Substitutions in a minibinder against a Lactococcus lactis flavodoxin domain

A histidine on one of the target's helices offers a ring that can both pack and hydrogen bond, next to a spread of largely nonpolar strand and loop residues. The target is a flavodoxin domain-containing protein from Lactococcus lactis, and the binder is a helical minibinder of 71 residues.

Target sequence: MRTLIAYAGKTGNTAKCARKLAIHLNQVTLVDLNAEVVNPKDFDAVIVASPVYSHKFERSVGSFLKKYQEILQTKPFAAFVTMVEYDSFTKVIKKEIAEPLRKKAVAIANFGGEVNNSTPFN

Starting binder sequence: MLTYEEKLEKLKEAGKKKGIPEENIEDAAILLFLKEYFGINPEELKKTFNLPGVESDFEFLEKAYDKIKNQ

Modelled complex:
């Protein structure tokens, strides 16, 4: 299964989490959406990963979700955020991921705002 | 087909009856979602992300999840 991990943040916590997930996937392509253009139609499954600032996904991730919403609804789709403000998680997800895509997602989760040396979820 | 939210709620229901802390059920659910849809081995994820609270209850939660996803 060819999996796309589309994330934002070159050296941040989100990029670290994305790379750690990728280690366990046989056919994975990691794309920093601030550096590269990618079409999710070329993949069997899609994971997006984003930090959250001011209750929004990073701009390139938000634009990617909006542009490819219909394609993403036809594939296994997961979204992971790295946000400190846990109480706002549900509100941000409902705002930033359109309901048809959000309802079809196989997983949406918060990995927390910081990853220590042992790499806990939070 | 159940949404991830519905699967999670059913898994919480089963795990709470077993006396499993909700936080551990939620962590296990992430591993099970990743296994089901992305083929990632939960044992490798536990090592990579260091999830000690999940280990003793994971077999029960995995069996419960398998029944739930087949509904």

All structures and outcomes here are computed predictions, untested by experiment. Each design makes substitutions in the baseline, meaning the best binder so far.

1. Would changing phenylalanine 38 to asparagine make the binder bind less well than the starting baseline? Yes, predicted binding is far weaker. From the binder's second helix, the ring rests against target Met1, Thr3, Leu25, Ile47, Ala78 and Val106. With asparagine, no reliable bound arrangement emerges, probably because a small polar amide cannot fill this greasy pocket. Phenylalanine stays.

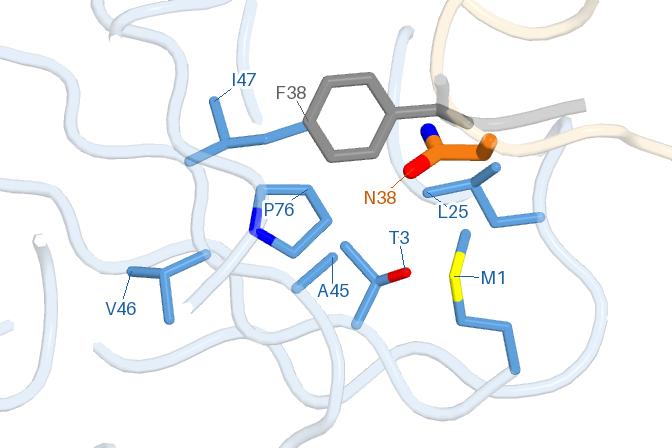
Phenylalanine 38 (gray) to asparagine (orange), with target residues in blue, including Met1, Leu25 and Ile47. In every panel, a dashed line is a polar contact in that particular model; only those that persist from model to model count as bonds in the text.

2. Does changing phenylalanine 33 to serine and glutamate 44 to alanine give better affinity than the baseline has? Yes, predicted affinity improves. On the second helix, position 33 trades packing against target Ala107 for a hydrogen bond to the backbone of target Val106. On the third, alanine keeps glutamate's contact with target His24. Binder Tyr37 and Phe38 also gain contacts with target Pro76 and Val46, respectively. Neither substitution can take sole credit, and both enter the baseline.

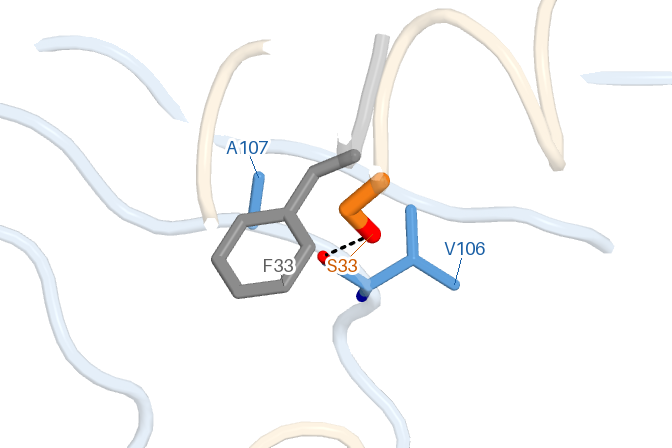
Phenylalanine 33 to serine, with target Val106 and Ala107.

3. Would the binder bind better or worse after changing tyrosine 4 to leucine? Neither, predicted binding is similar. Both side chains reach target Val106 from the first helix, suggesting that either nonpolar surface serves. The binder shifts, picking up contacts with target Ala107 and Phe77 while its Tyr37 leaves target Pro76. The baseline keeps tyrosine.

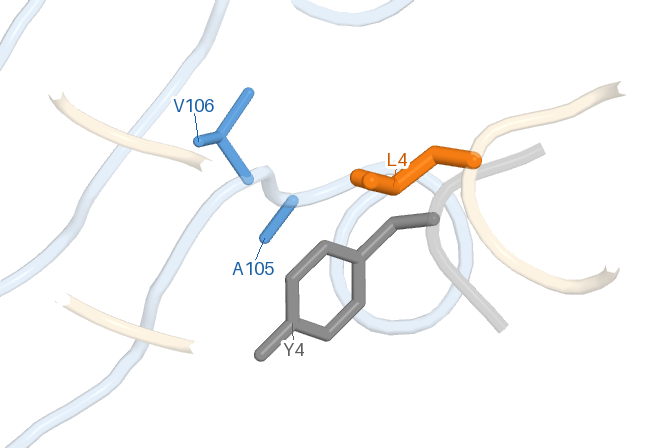
Tyrosine 4 to leucine beside target Ala105 and Val106, with the old binder overlaid on the new pose.

4. Does changing glutamate 5 to serine strengthen the binder's hold? No, modelled binding stays roughly where it was. Neither residue at this first-helix position touches the target consistently, which may be why removing the charge matters little. The baseline is unchanged.

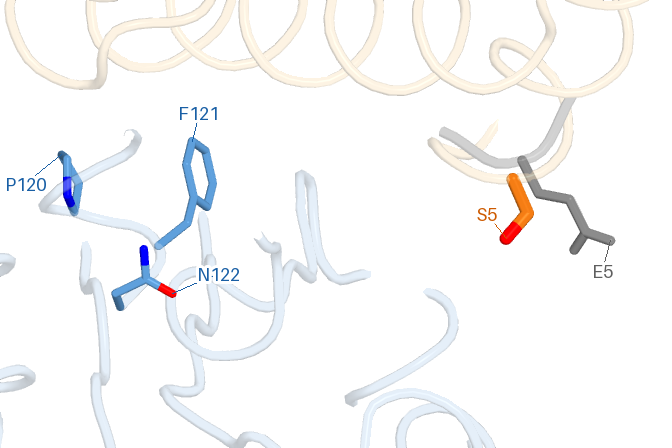
Glutamate 5 to serine, with target Pro120, Phe121 and Asn122.

5. Can you change glutamate 5 to proline without losing binding? Yes, binding is expected to hold steady. Proline also makes no lasting target contact, though binder Asp27 now meets target Pro120. Proline often disrupts helices, but may be tolerated this near the start of one. It is not carried forward.

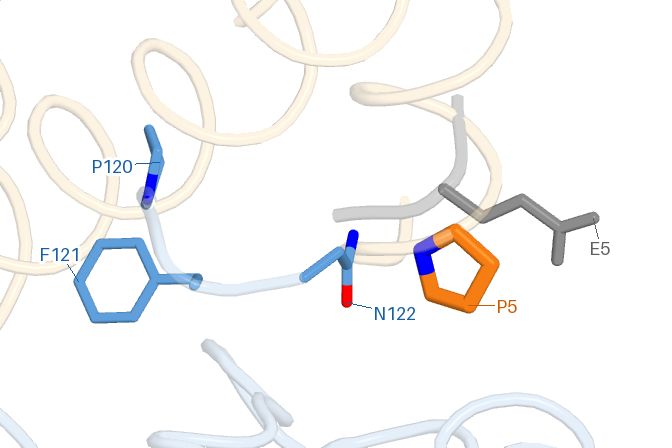
Glutamate 5 to proline, with target Pro120, Phe121 and Asn122.

6. Would the glutamate 26 to alanine variant bind less well than the baseline? No, it is predicted to bind about as well. This second-helix position has no stable partner before or after. The binder repositions, gaining a salt bridge from its Glu5 to target Arg102 and packing from its Tyr4 to target Ala107, while its Phe49 leaves target Lys20. These changes may offset each other, and glutamate stays.

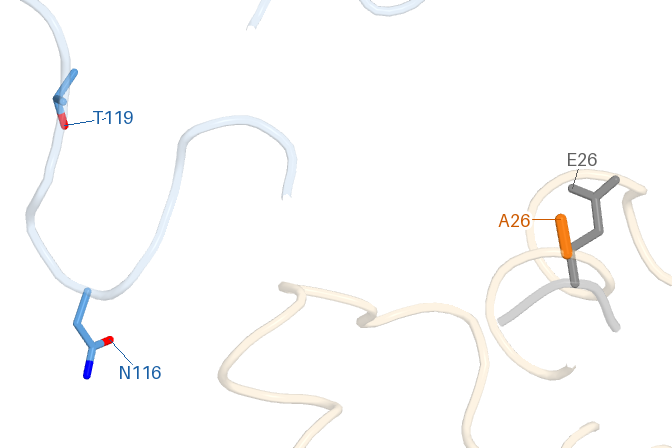
Glutamate 26 to alanine, with target Asn116 and Thr119.

7. Does changing threonine 48 to isoleucine improve affinity over the baseline? No, computed affinity is poorer. Threonine, on the third helix, lies against target Lys20 and hydrogen bonds to target His24. Isoleucine touches both but has no hydroxyl, so the lost hydrogen bond is a likely cost. The binder also moves, parting its Phe38 from target Met1 and its Phe49 from target Lys20. The substitution is dropped.

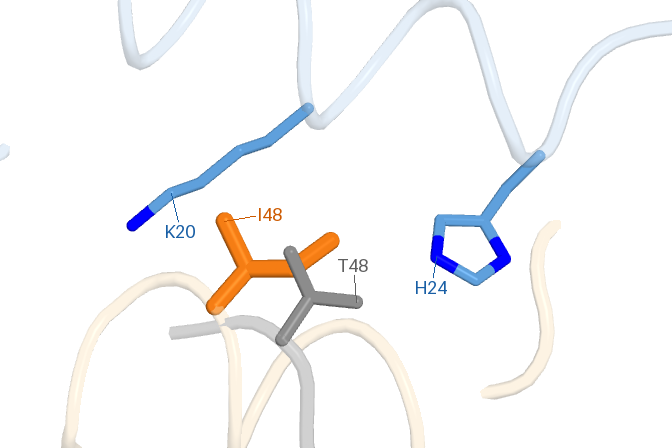
Threonine 48 to isoleucine, with target Lys20 and His24.

8. Would binding be better or worse after changing alanine 44 to lysine? Better, by prediction. Alanine sits against target His24, whereas lysine only grazes it, so the direct contact does not explain the gain. Changes elsewhere may contribute: binder Leu45 meets target His24, binder Tyr4 meets target Ala107, and binder Glu5 forms a salt bridge with target Arg102, although binder Tyr37 loses target Pro76. Lysine joins the baseline.

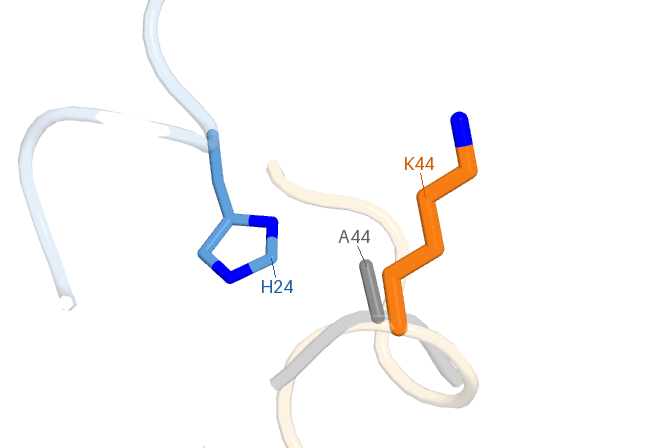
Alanine 44 to lysine, with target His24.

9. Does changing isoleucine 40 to histidine tighten the hold on the target? No, predicted binding becomes much weaker. Isoleucine, in the loop between the second and third helices, nestles against target His24 and Leu25. With histidine, the binder cannot be placed with confidence. A flat, polar ring seems a poor replacement for branched hydrocarbon here, and isoleucine stays.

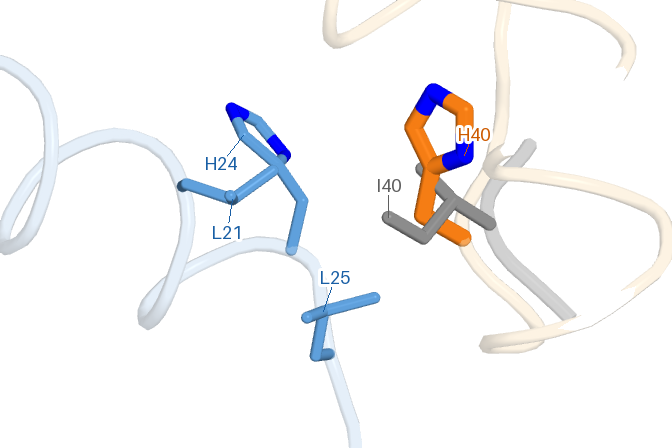
Isoleucine 40 to histidine, with target Leu21, His24 and Leu25.

10. Can you change asparagine 50 to serine and leucine 51 to phenylalanine without sacrificing binding? No, binding is expected to drop. In the loop after the third helix, position 50 loses its contact with target Ser118, and position 51 moves from target Pro120 and Phe121 to target Phe111. Among other changes, binder Phe49 exchanges target Pro120 for Cys17. The bulkier ring may disturb local packing, but either substitution could be responsible. Neither is kept.

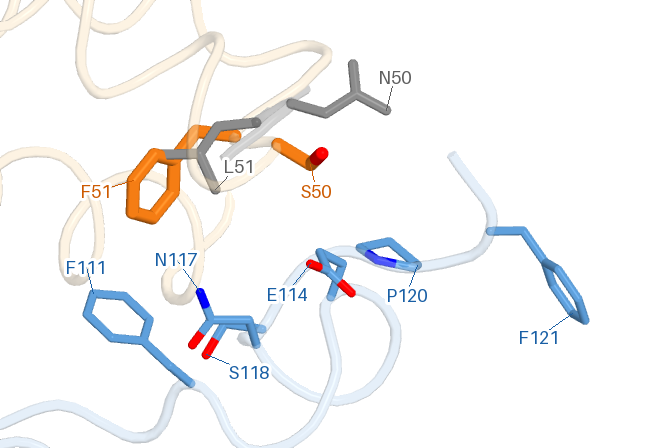
Asparagine 50 to serine and leucine 51 to phenylalanine, with target Phe111, Ser118, Pro120 and Phe121.

11. Would a design combining phenylalanine 38 to methionine with phenylalanine 49 to tyrosine bind less well than the baseline? Yes, far less well in the prediction. In the baseline, binder Phe38 fills the nonpolar pocket, and binder Phe49, on the third helix, contacts target Lys20 and Pro120. The variant finds no dependable placement. Losing one ring or adding a hydroxyl to the other could each spoil the fit, and this design cannot separate them. Both substitutions are discarded.

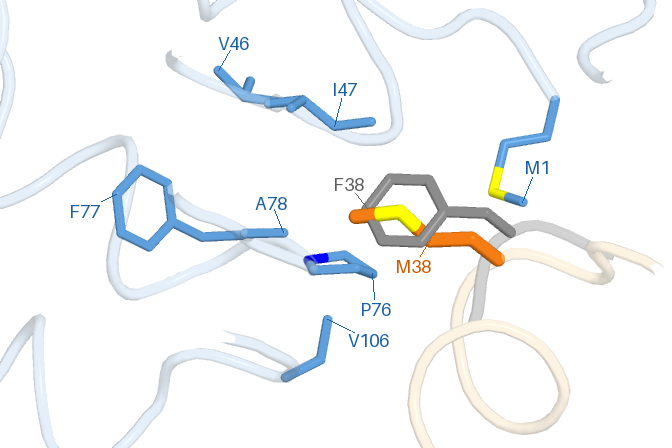
Phenylalanine 38 to methionine, with target Met1, Ile47, Ala78 and Val106.

12. Does changing threonine 48 to serine give higher affinity than the baseline has? Yes, modelled affinity rises. Serine gives up threonine's packing against target Lys20 but preserves the hydrogen bond to target His24, which isoleucine could not make. Binder Leu31 now reaches target Phe121, and binder Leu45 reaches target Leu21. Shedding the methyl while keeping the hydroxyl may let the helices settle more snugly. Serine enters the baseline.

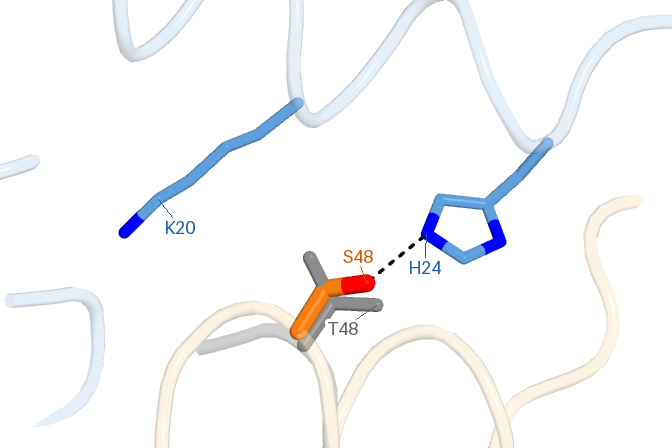
Threonine 48 to serine, with target Lys20 and His24.

13. Would the binder do better or worse after changing isoleucine 30 to valine? Neither, computed binding is much the same. From the second helix, isoleucine contacts target Ala109 and Phe121, while valine contacts target Ala109 and Phe80. The binder's amino-terminal end gains contacts as its Asp27 and Leu31 lose target Phe121. A smaller nonpolar side chain appears adequate, but the baseline retains isoleucine.

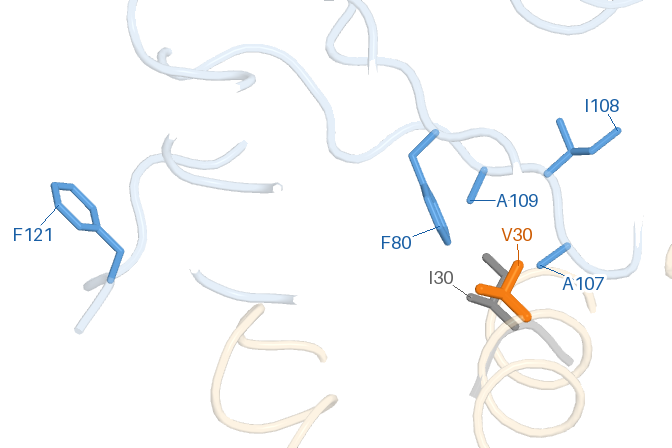
Isoleucine 30 to valine, with target Phe80, Ala109 and Phe121.

14. Does changing isoleucine 30 to lysine strengthen binding? No, it is predicted to weaken greatly. Lysine lies along target Ala109 and Phe111 and hydrogen bonds to the backbone of target Asn110, but target Phe121 loses contact with binder positions 27, 30 and 31. Valine loses those contacts too with no clear penalty, so the likelier cost is a charge placed among nonpolar residues. Isoleucine stays.

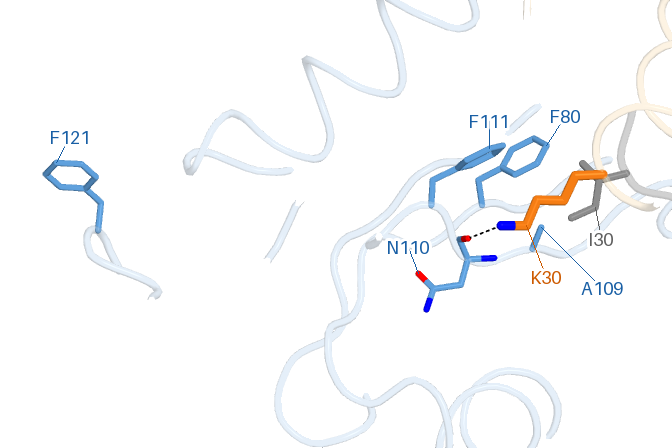
Isoleucine 30 to lysine, with target Ala109, Asn110, Phe111 and Phe121.

15. Can you change glutamate 23 to serine without giving up binding? Yes, binding is expected to improve. Neither side chain at this second-helix position engages the target steadily, and the only contact change is that binder Asp27 leaves target Phe121. The contacts do not explain the gain. Serine is carried into the baseline.

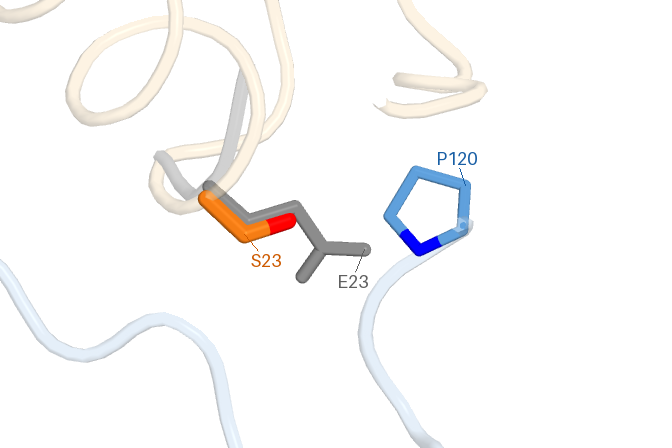
Glutamate 23 to serine, with target Pro120.

16. Would changing phenylalanine 49 to tyrosine on its own leave binding weaker than the baseline's? Yes, predicted binding falls sharply. Phenylalanine touches target Lys20, Phe111 and Phe121, whereas tyrosine sits against target Pro120 and Phe121 and hydrogen bonds to that proline's backbone. Binder Phe38 loses target Met1 and Leu25, and binder Leu45 loses target Leu21. Accommodating the hydroxyl apparently costs more packing than the new bond repays. Tyrosine is rejected.

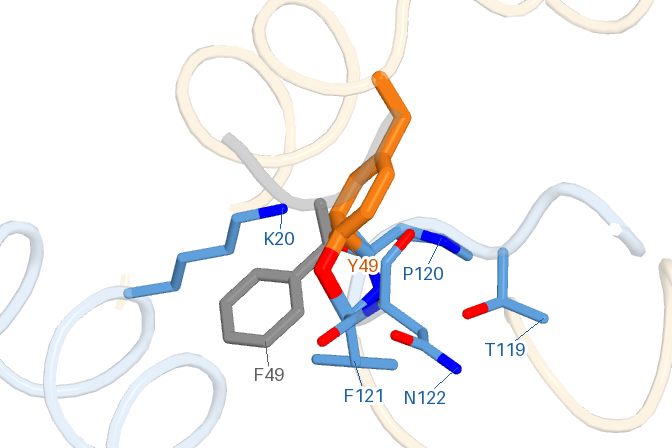
Phenylalanine 49 to tyrosine beside target Lys20, Pro120 and Phe121, with the old binder overlaid on the new pose.

17. Does changing phenylalanine 49 to leucine give better affinity than the baseline has? No, computed affinity is far poorer. Leucine keeps the contact with target Lys20 but misses target Phe111 and Phe121, and a salt bridge from binder Glu5 to target Arg102 does not compensate. Together with the tyrosine result, this suggests a need for an aromatic ring with no polar tip. Phenylalanine stays.

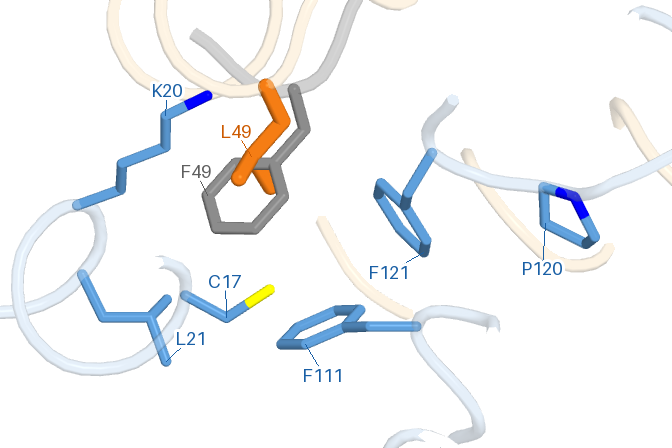
Phenylalanine 49 to leucine, with target Lys20, Phe111 and Phe121.

18. Would binding be better or worse after changing lysine 44 to arginine and leucine 51 to lysine? Much worse, according to the prediction. Arginine only brushes target His24, as lysine does. Position 51 loses its packing against target Pro120, and binder Leu45 parts from target Leu21. Replacing a nonpolar loop contact with a charge is a plausible cause, though neither substitution is tested alone. Neither is kept.

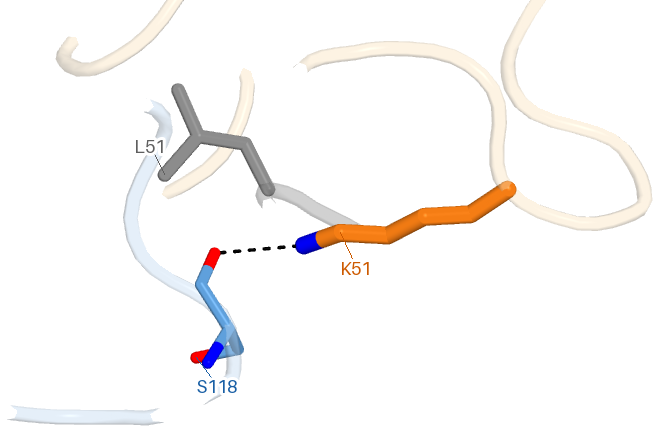
Leucine 51 to lysine with target Ser118, the old binder overlaid on the new pose.

Design 15 is the best overall, and it is predicted to bind far better than the starting binder, with a confidently modelled interface. Its net substitutions are glutamate 23 to serine, phenylalanine 33 to serine, glutamate 44 to lysine and threonine 48 to serine.

Final binder sequence: MLTYEEKLEKLKEAGKKKGIPESNIEDAAILLSLKEYFGINPEKLKKSFNLPGVESDFEFLEKAYDKIKNQ

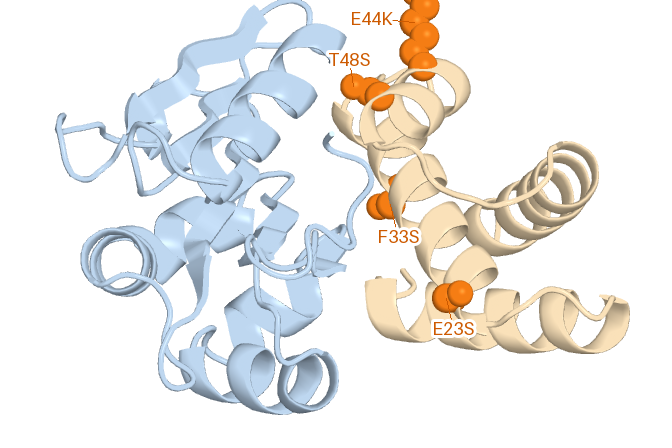
The whole final complex, with the target pale blue, the binder pale orange and side chains that differ from the start as orange spheres.

Against this target, the predictions favor an interface carried by nonpolar side chains. Binder Phe38 fills the pocket around target Leu25, Ile47, Ala78 and Val106, binder Ile40 covers target His24 and Leu25, and binder Phe49 meets target Lys20, Phe111 and Phe121. Isoleucine or valine suits binder position 30, and leucine is the safest choice seen at 51.

Around that core, the predictions favor a small hydroxyl at binder position 48 to bond with target His24. Serine at 33 reaches the backbone of target Val106, though its benefit is not isolated. Lysine at binder position 44 and serine at 23 help for less clear reasons, while 4, 5 and 26 tolerate the substitutions tried. The predictions argue against polar replacements at 38 and 40, a charge at 30, isoleucine at 48, and tyrosine or leucine at 49, even where a new hydrogen bond comes with the change.